# Designing a nanobody against an N-acetyltransferase

The target is [Ribosomal protein uS5]-alanine N-acetyltransferase.

Target sequence: MEDRSTPERLYKRSGNLIVRTAEIDDASLISGYFQANREHLKPWEPTREEAFFERTGWAQRLIKLNELHKMGLAYYCLIINAETNEMLGTVSFSNLSRFPFHACNLGYSLAKDAQGNGYMRKALRMALDYMFEVQKMHRIMAGYIPHNERSAAVLQHLGFEKEGFAKDYLLIDGQWRDHVLTSLINPNWEDK

Starting nanobody: QVQLVESGGALVQPGGSLRLSCAASGRDFSRYAMRWYRQAPGKEREWVAYINPTGLDTLYEDSVKGRFTISRDDARNTVYLQMNSLKPEDTAVYYCAALWQYHIDVEEYWGQGTQVTVSS

All structures and binding effects here come from computation, not from measurement.

## CDR3 and the neighboring CDR2 contacts

The first candidate makes two changes to the nanobody (numbered sequentially), Asn52His in CDR2 and Gln101Met in CDR3. Predicted binding is essentially unchanged. Asn52 only grazes target Ser97, and histidine does little more along target Asn95 to Ser97. Methionine rests against target Leu68 just as glutamine does. With no substantial new contact, the starting design stays on as the parent.

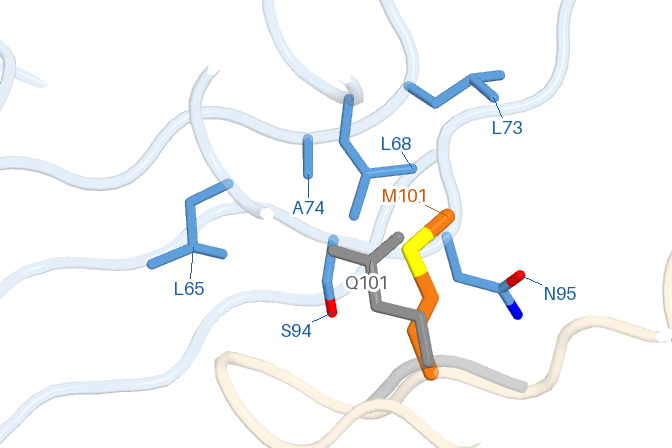
Gln101Met near target Leu68, Ser94 and Asn95, with the old side chain in gray, the new one in orange and target residues in blue. Dashes in these pictures mark polar contacts in a single prediction; the discussion ignores those that don't recur across predictions.

Tyr102Phe with Val106His, both in CDR3, is predicted to impair binding. Without its hydroxyl, the ring at 102 lies against target Asn105 instead of Leu170. Val106 brushes target Arg61, Lys64 and Leu68, whereas histidine reaches only Arg61. Giving up the hydrophobic contact with Leu170 may be the cost, but either change could be responsible.

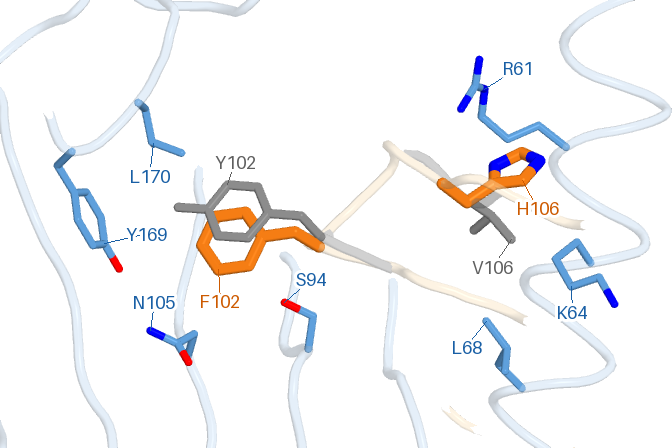
Tyr102Phe and Val106His with target Arg61, Lys64, Leu68, Asn105 and Leu170.

Combining Tyr50Phe in CDR2 with Asp105Glu in CDR3 gives a predicted loss. Phenylalanine keeps tyrosine's contacts with target Met71 and Leu73, while glutamate keeps the salt bridge to target Arg48 and also meets Pro46. Since nothing obvious is given up, the contacts do not explain this result.

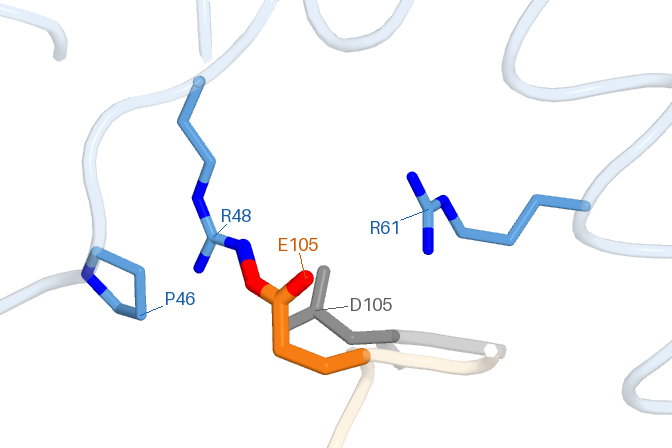
Asp105Glu beside target Pro46, Arg48 and Arg61.

With Leu59Trp in CDR2 and Glu108Asp in CDR3, the modelled interaction gets stronger, and this candidate becomes the parent. Tryptophan keeps leucine's contact with target Leu73 and extends to Arg98. Aspartate retains the salt bridge to target Lys64 and nestles against it, but no longer sits close to target Glu67, so the shorter acid may relieve some repulsion.

The nanobody also repositions. Its Arg31 gains a hydrogen bond to the backbone of target Tyr169, its Leu99 meets target Leu68 and its Trp100 meets target Leu170, while its His103 gives up contacts with target Ser94, Leu106 and Gly107. Neither change can take sole credit.

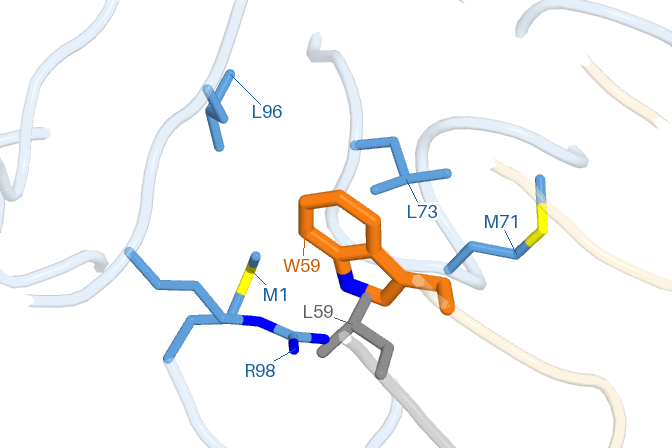
Leu59Trp among target Met71, Leu73, Leu96 and Arg98.

Next come Gln101Leu and Ile104Thr in CDR3, and the predicted effect is strongly negative. In the repositioned parent, Gln101 hydrogen-bonds through its backbone to target Ser94 and through its side chain to the backbone of target Asn95. Ile104 sits against target Leu65, Tyr76 and Ser94. The candidate cannot be placed reliably, so its contacts are unknown. Plausible causes are that leucine lacks glutamine's hydrogen-bonding amide and that threonine offers less nonpolar surface than isoleucine.

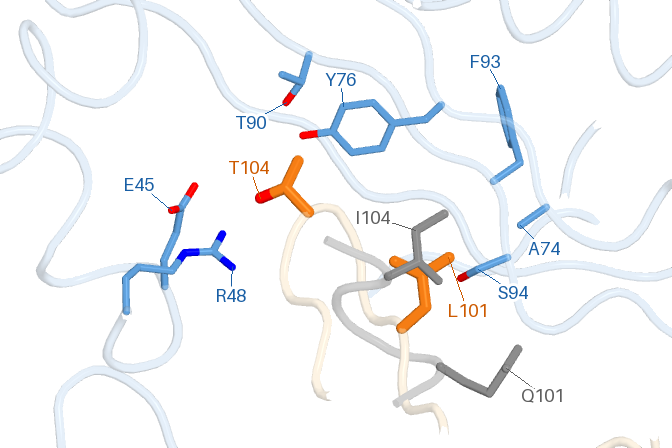
Gln101Leu and Ile104Thr laid onto the parent's pose, with target Tyr76, Thr90, Phe93 and Ser94.

## The Arg98 loop and the target's charged helix

Arg31Ser in CDR1 with Trp59Leu in CDR2 leaves predicted binding about level, and the parent stays. Serine loses the hydrogen bond to the backbone of target Tyr169, and leucine keeps target Leu73 but not Arg98. New contacts elsewhere may compensate, including a hydrogen bond from binder Tyr102 to target Tyr169 and packing between binder Trp100 and target Pro46.

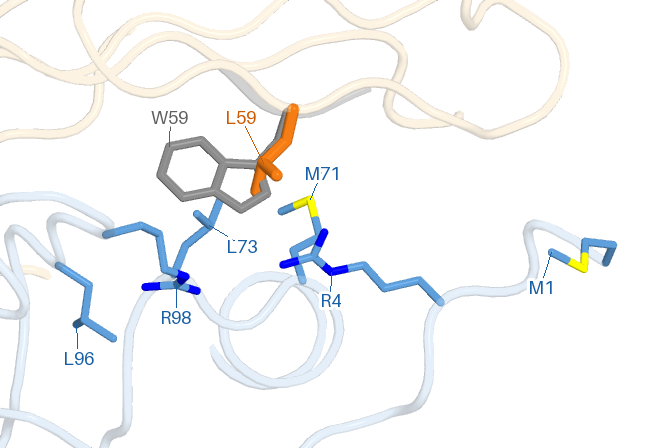
Trp59Leu with target Met71, Leu73, Leu96 and Arg98.

A candidate carrying Leu99His and Asp108Leu in CDR3 is predicted to bind much more weakly. In the parent, Leu99 makes a hydrophobic contact with target Leu68, and Asp108 pairs with Lys64 one helical turn away. No trustworthy binding mode emerges for the candidate. The chemistry suggests a double mismatch, with a polar ring facing a leucine and a hydrocarbon facing a lysine's charge.

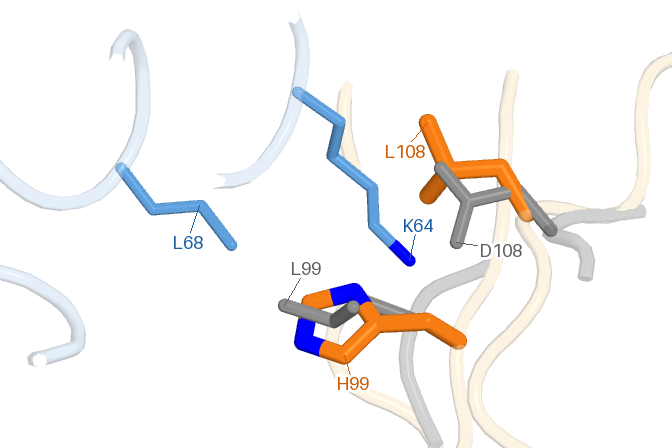
Leu99His and Asp108Leu laid onto the parent's pose, beside target Lys64 and Leu68.

Pairing Thr54Asn with Trp59Leu, both in CDR2, is predicted to improve binding, and both changes are carried forward. Thr54 has no lasting contact, and asparagine merely skims target Phe101. This time leucine reaches both target Leu73 and Arg98, so tryptophan's bulk appears unnecessary.

The benefit may be indirect. Salt bridges form from binder Arg35 to target Glu67 and from binder Asp57 to target Arg98, and binder Gln101 adds a hydrogen bond to target Asn95.

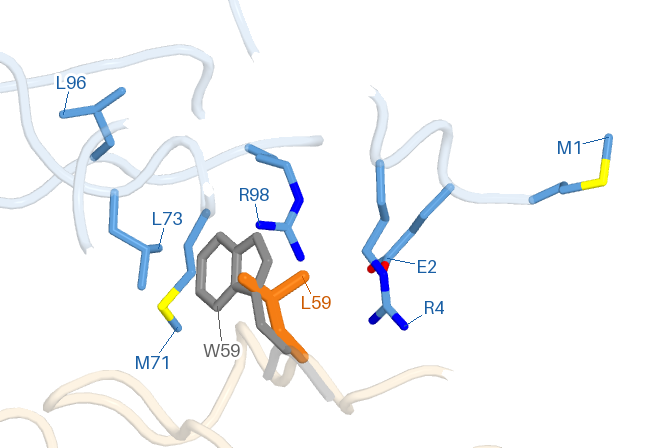
Trp59Leu surrounded by target Arg4, Met71, Leu73 and Arg98.

Asn54Arg in CDR2 plus Asp105Tyr in CDR3 produces a large predicted loss. Arginine, like asparagine, hardly reaches target Phe101. The parent's Asp105, however, forms a salt bridge with target Arg48, hydrogen-bonds to Tyr76 and lies against Phe52 and Trp58. Tyrosine still touches Arg48 and finds a hydrogen bond to target Glu45, but has no charge to pair with the arginine. The nanobody shifts, and its Arg35 loses the bridge to target Glu67. Position 105 looks the likelier cause, though it is not changed alone.

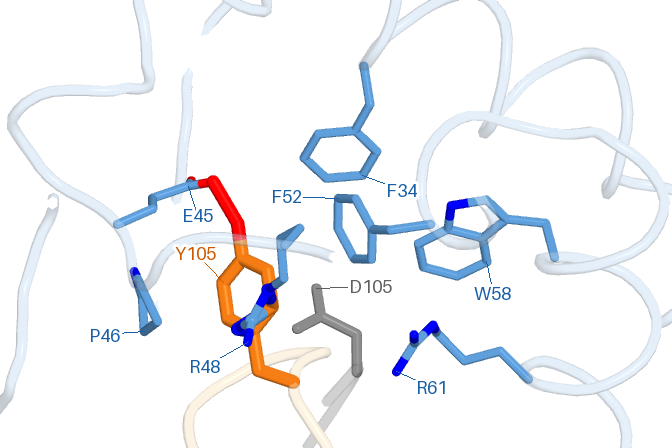
Asp105Tyr among target Glu45, Pro46, Arg48, Phe52 and Trp58.

For the CDR3 changes Trp100Met and His103Val, the modelled interaction gets far weaker, and no dependable complex is obtained. In the parent, Trp100 only brushes target Leu170 and His103 leans on target Pro46. Such modest contacts do not account for the size of the effect. The two rings might help shape the loop, but that is conjecture.

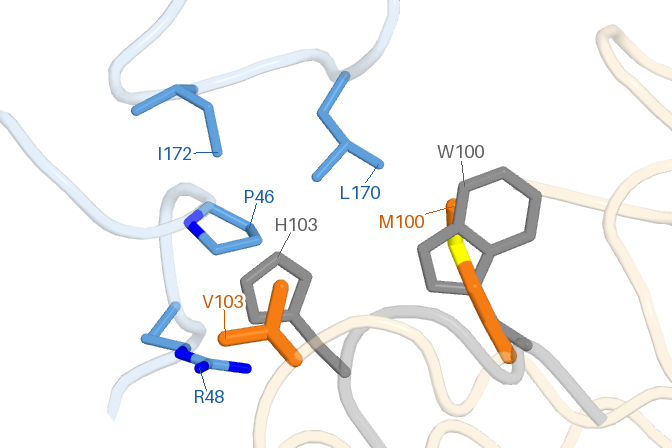
Trp100Met and His103Val near target Pro46, Arg48, Leu170 and Ile172.

Asp57Thr in CDR2 with Glu107Asp in CDR3 yields a predicted gain, making this the new parent. Threonine gives up the salt bridge to target Arg98 but still lies against that residue and hydrogen-bonds to its backbone. Asp107 keeps the salt bridge to target Arg61 without glutamate's close approach to target Glu49. As at position 108, a shorter acid may preserve attraction while avoiding a nearby like charge, although its contribution cannot be separated from threonine's.

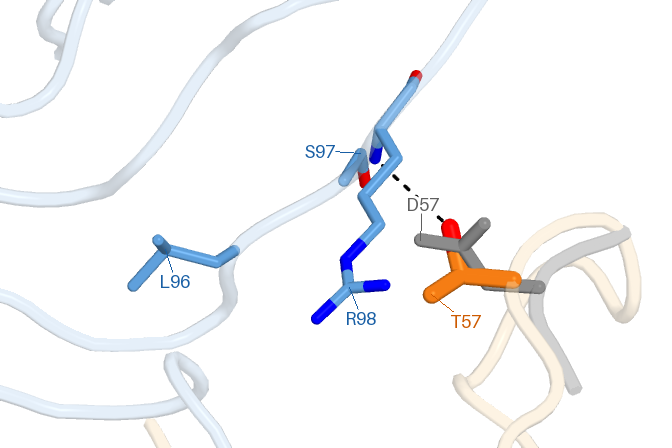
Asp57Thr next to target Leu96, Ser97 and Arg98.

## CDR1 and the acidic stretch of CDR3

Arg27Phe in CDR1 together with Asn54Arg in CDR2 is predicted to impair binding severely. The parent's contacts here are faint, from Arg27 to target Trp176 and from Asn54 to target Ser97 and Phe101, and neither replacement holds any contact. The nanobody moves, losing its Arg31 bond to target Tyr169 and its Trp100 contact with target Leu170. Both candidates containing Arg54 fare poorly, but the local contacts do not show why.

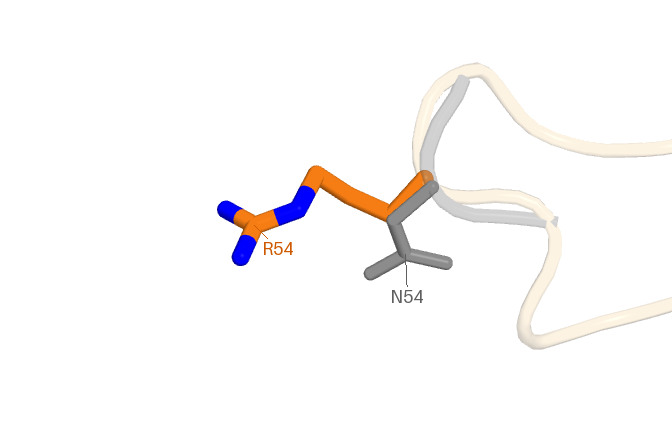
Asn54Arg with the parent laid onto the candidate's pose and no target residue near enough to draw.

With Arg31Asn in CDR1 and Pro53Ser in CDR2, the predicted effect is negative. Asparagine loses arginine's hydrogen bond to the backbone of target Tyr169, while serine turns a glancing contact with target Asn95 into a hydrogen bond. Losing arginine's reach or proline's rigidity may outweigh that addition. The earlier Arg31Ser candidate comes out level, which cautions against blaming position 31 alone.

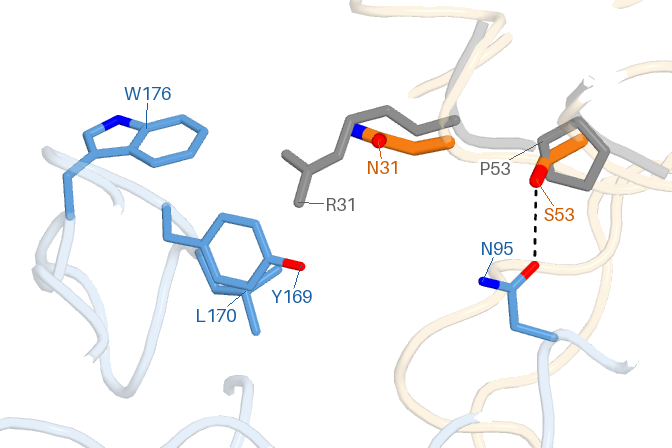
Arg31Asn and Pro53Ser with target Asn95, Tyr169, Leu170 and Trp176.

Asp107Glu and Asp108Glu restore two starting CDR3 residues, and the nanobody is predicted to bind far more weakly. Glu107 loses the salt bridge to target Arg61. Glu108 still pairs with target Lys64 but again comes near target Glu67. The binding mode shifts, and binder Thr57 and Leu59 stop packing against target Arg98. Because the charges are unchanged, this is good evidence that side-chain length matters at one or both positions.

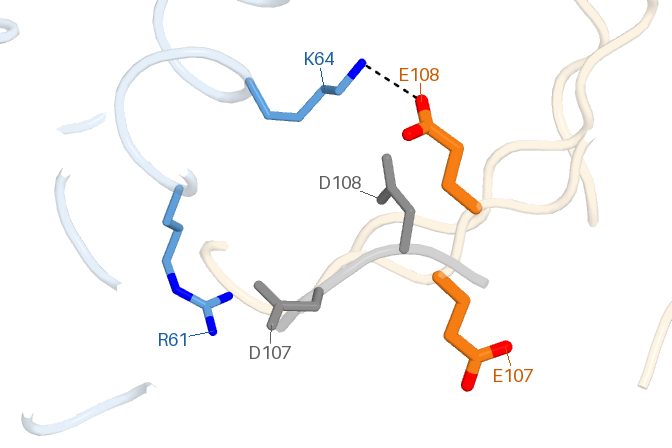
Asp107Glu and Asp108Glu beside target Arg61 and Lys64.

The CDR1 pair Arg31Pro and Arg35His brings a steep predicted loss, with no reliable placement on the target. In the parent, Arg31 bonds to the backbone of target Tyr169 and Arg35 pairs with target Glu67. Proline cannot donate that hydrogen bond and restricts the backbone, while histidine is shorter than arginine and mostly neutral. Either could undermine the interface.

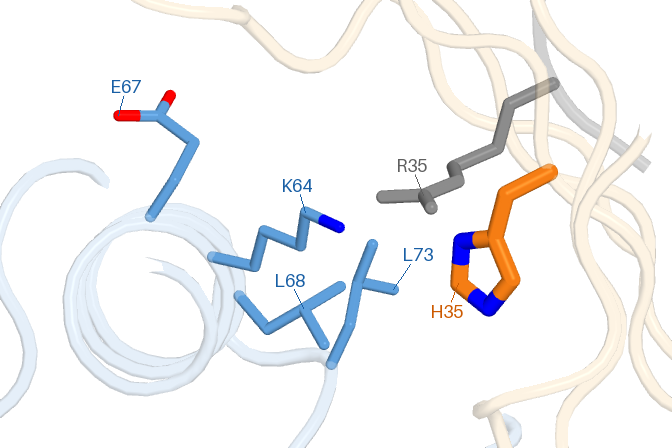
Arg35His near target Lys64, Glu67, Leu68 and Leu73.

## CDR3 at the aromatic patch around Tyr76

When Arg31Leu in CDR1 accompanies Asp105Phe in CDR3, the modelled interaction gets much weaker. Leucine finds no stable partner in place of target Tyr169. Phenylalanine rests on target Pro46 and Arg48, without aspartate's salt bridge or its contacts with target Phe52, Trp58 and Tyr76. The nanobody shifts, and its Gln101 loses hydrogen bonds to target Ser94 and Asn95. An aromatic neighborhood need not favor another ring, and here satisfying the arginine and the tyrosine hydroxyl probably matters more.

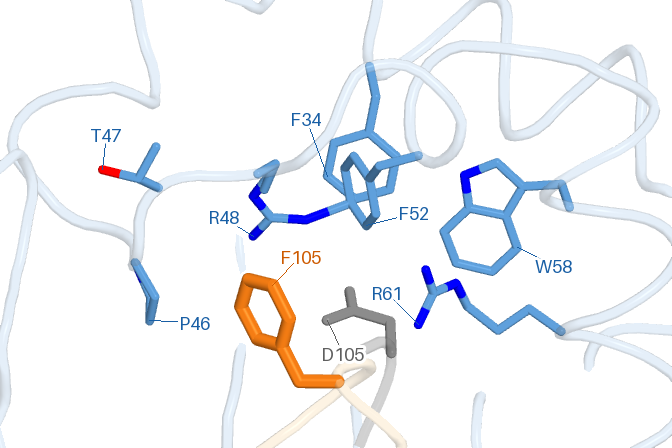
Asp105Phe among target Pro46, Arg48, Phe52 and Trp58.

Ile104Leu with Asp108Gln, both in CDR3, has a strongly negative predicted effect. As the nanobody moves, leucine keeps target Tyr76 but trades Leu65, Ser92 and Ser94 for Phe34, Phe52 and Thr90, and its backbone no longer bonds to target Lys64. Neutral glutamine only skims that same lysine, so the salt bridge goes too. Altered branching, lost charge or both could be responsible.

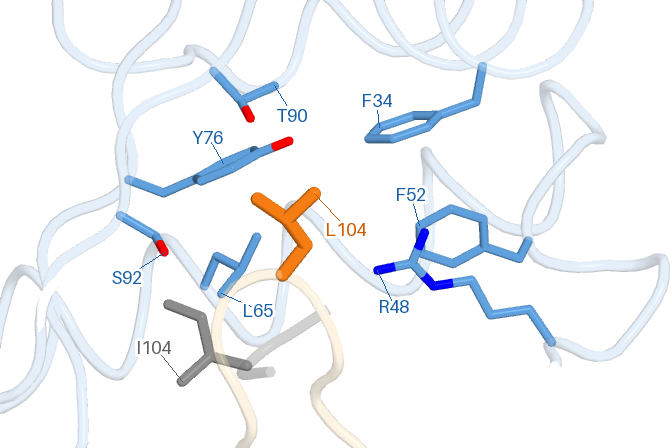
Ile104Leu with target Phe34, Phe52, Leu65, Tyr76, Thr90 and Ser92.

Asn54Leu in CDR2 and Asp105Met in CDR3 are predicted to impair binding greatly. Leucine makes firmer contact with target Phe101 than asparagine does. Methionine, like phenylalanine before it, lies against target Pro46 and Arg48 while forfeiting the salt bridge and the hydrogen bond to target Tyr76, and the nanobody shifts again. Extra hydrophobic contact in CDR2 apparently cannot replace those polar links.

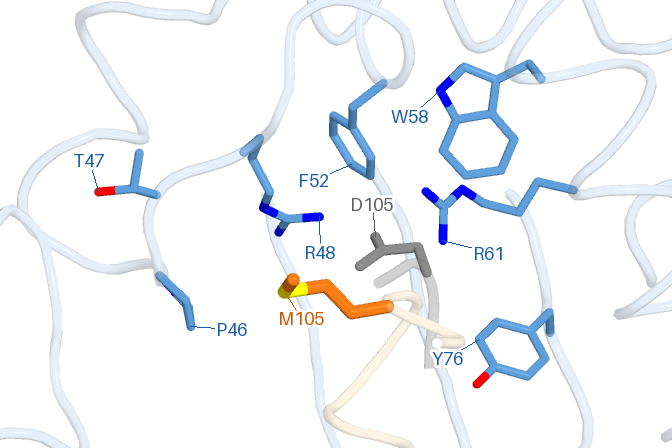
Asp105Met beside target Pro46, Arg48, Phe52, Trp58 and Tyr76.

## The whole interface

The best design is the parent established by Asp57Thr and Glu107Asp, and it is predicted to bind far more tightly than the start. It carries Thr54Asn, Asp57Thr, Glu107Asp and Glu108Asp, with position 59 back at its original leucine.

Final nanobody: QVQLVESGGALVQPGGSLRLSCAASGRDFSRYAMRWYRQAPGKEREWVAYINPNGLTTLYEDSVKGRFTISRDDARNTVYLQMNSLKPEDTAVYYCAALWQYHIDVDDYWGQGTQVTVSS

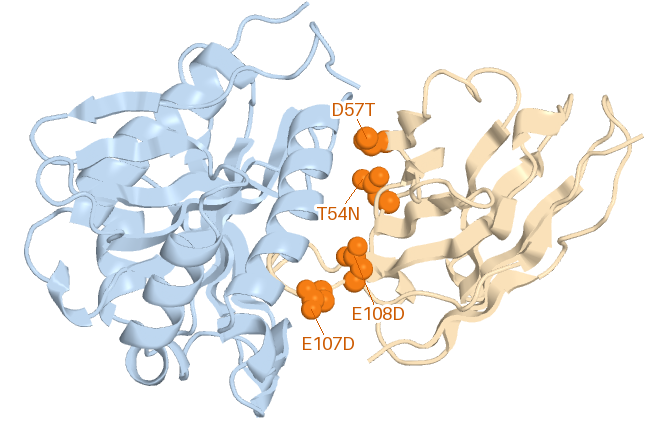
The final complex, with the target in pale blue, the nanobody in pale orange and side chains that differ from the start as orange spheres.

The predictions favor a CDR3 that meets the target's positive charges with short acids: Asp105 for target Arg48, Asp107 for target Arg61 and Asp108 for target Lys64. They also favor a branched hydrophobic Ile104 against target Leu65 and Tyr76, a hydrogen-bonding Gln101 at target Ser94 and Asn95, a nonpolar Leu99 on target Leu68, and the rings of Trp100, Tyr102 and His103 against target Leu170, Tyr169 and Pro46.

Outside CDR3, the favored design uses long basic side chains, Arg31 and Arg35, to reach the target's Tyr169 backbone and Glu67. Its Trp47, Tyr50, Leu56 and Leu59 cover the hydrophobic target residues Met71, Leu73 and Phe101, and a small polar Thr57 suffices at target Arg98.

The predictions argue against lengthening or neutralizing the CDR3 aspartates, putting bulky uncharged residues at 105, replacing Ile104 and placing arginine at 54. Because every candidate carries a pair of changes, these preferences are firmer as a pattern than for any single position.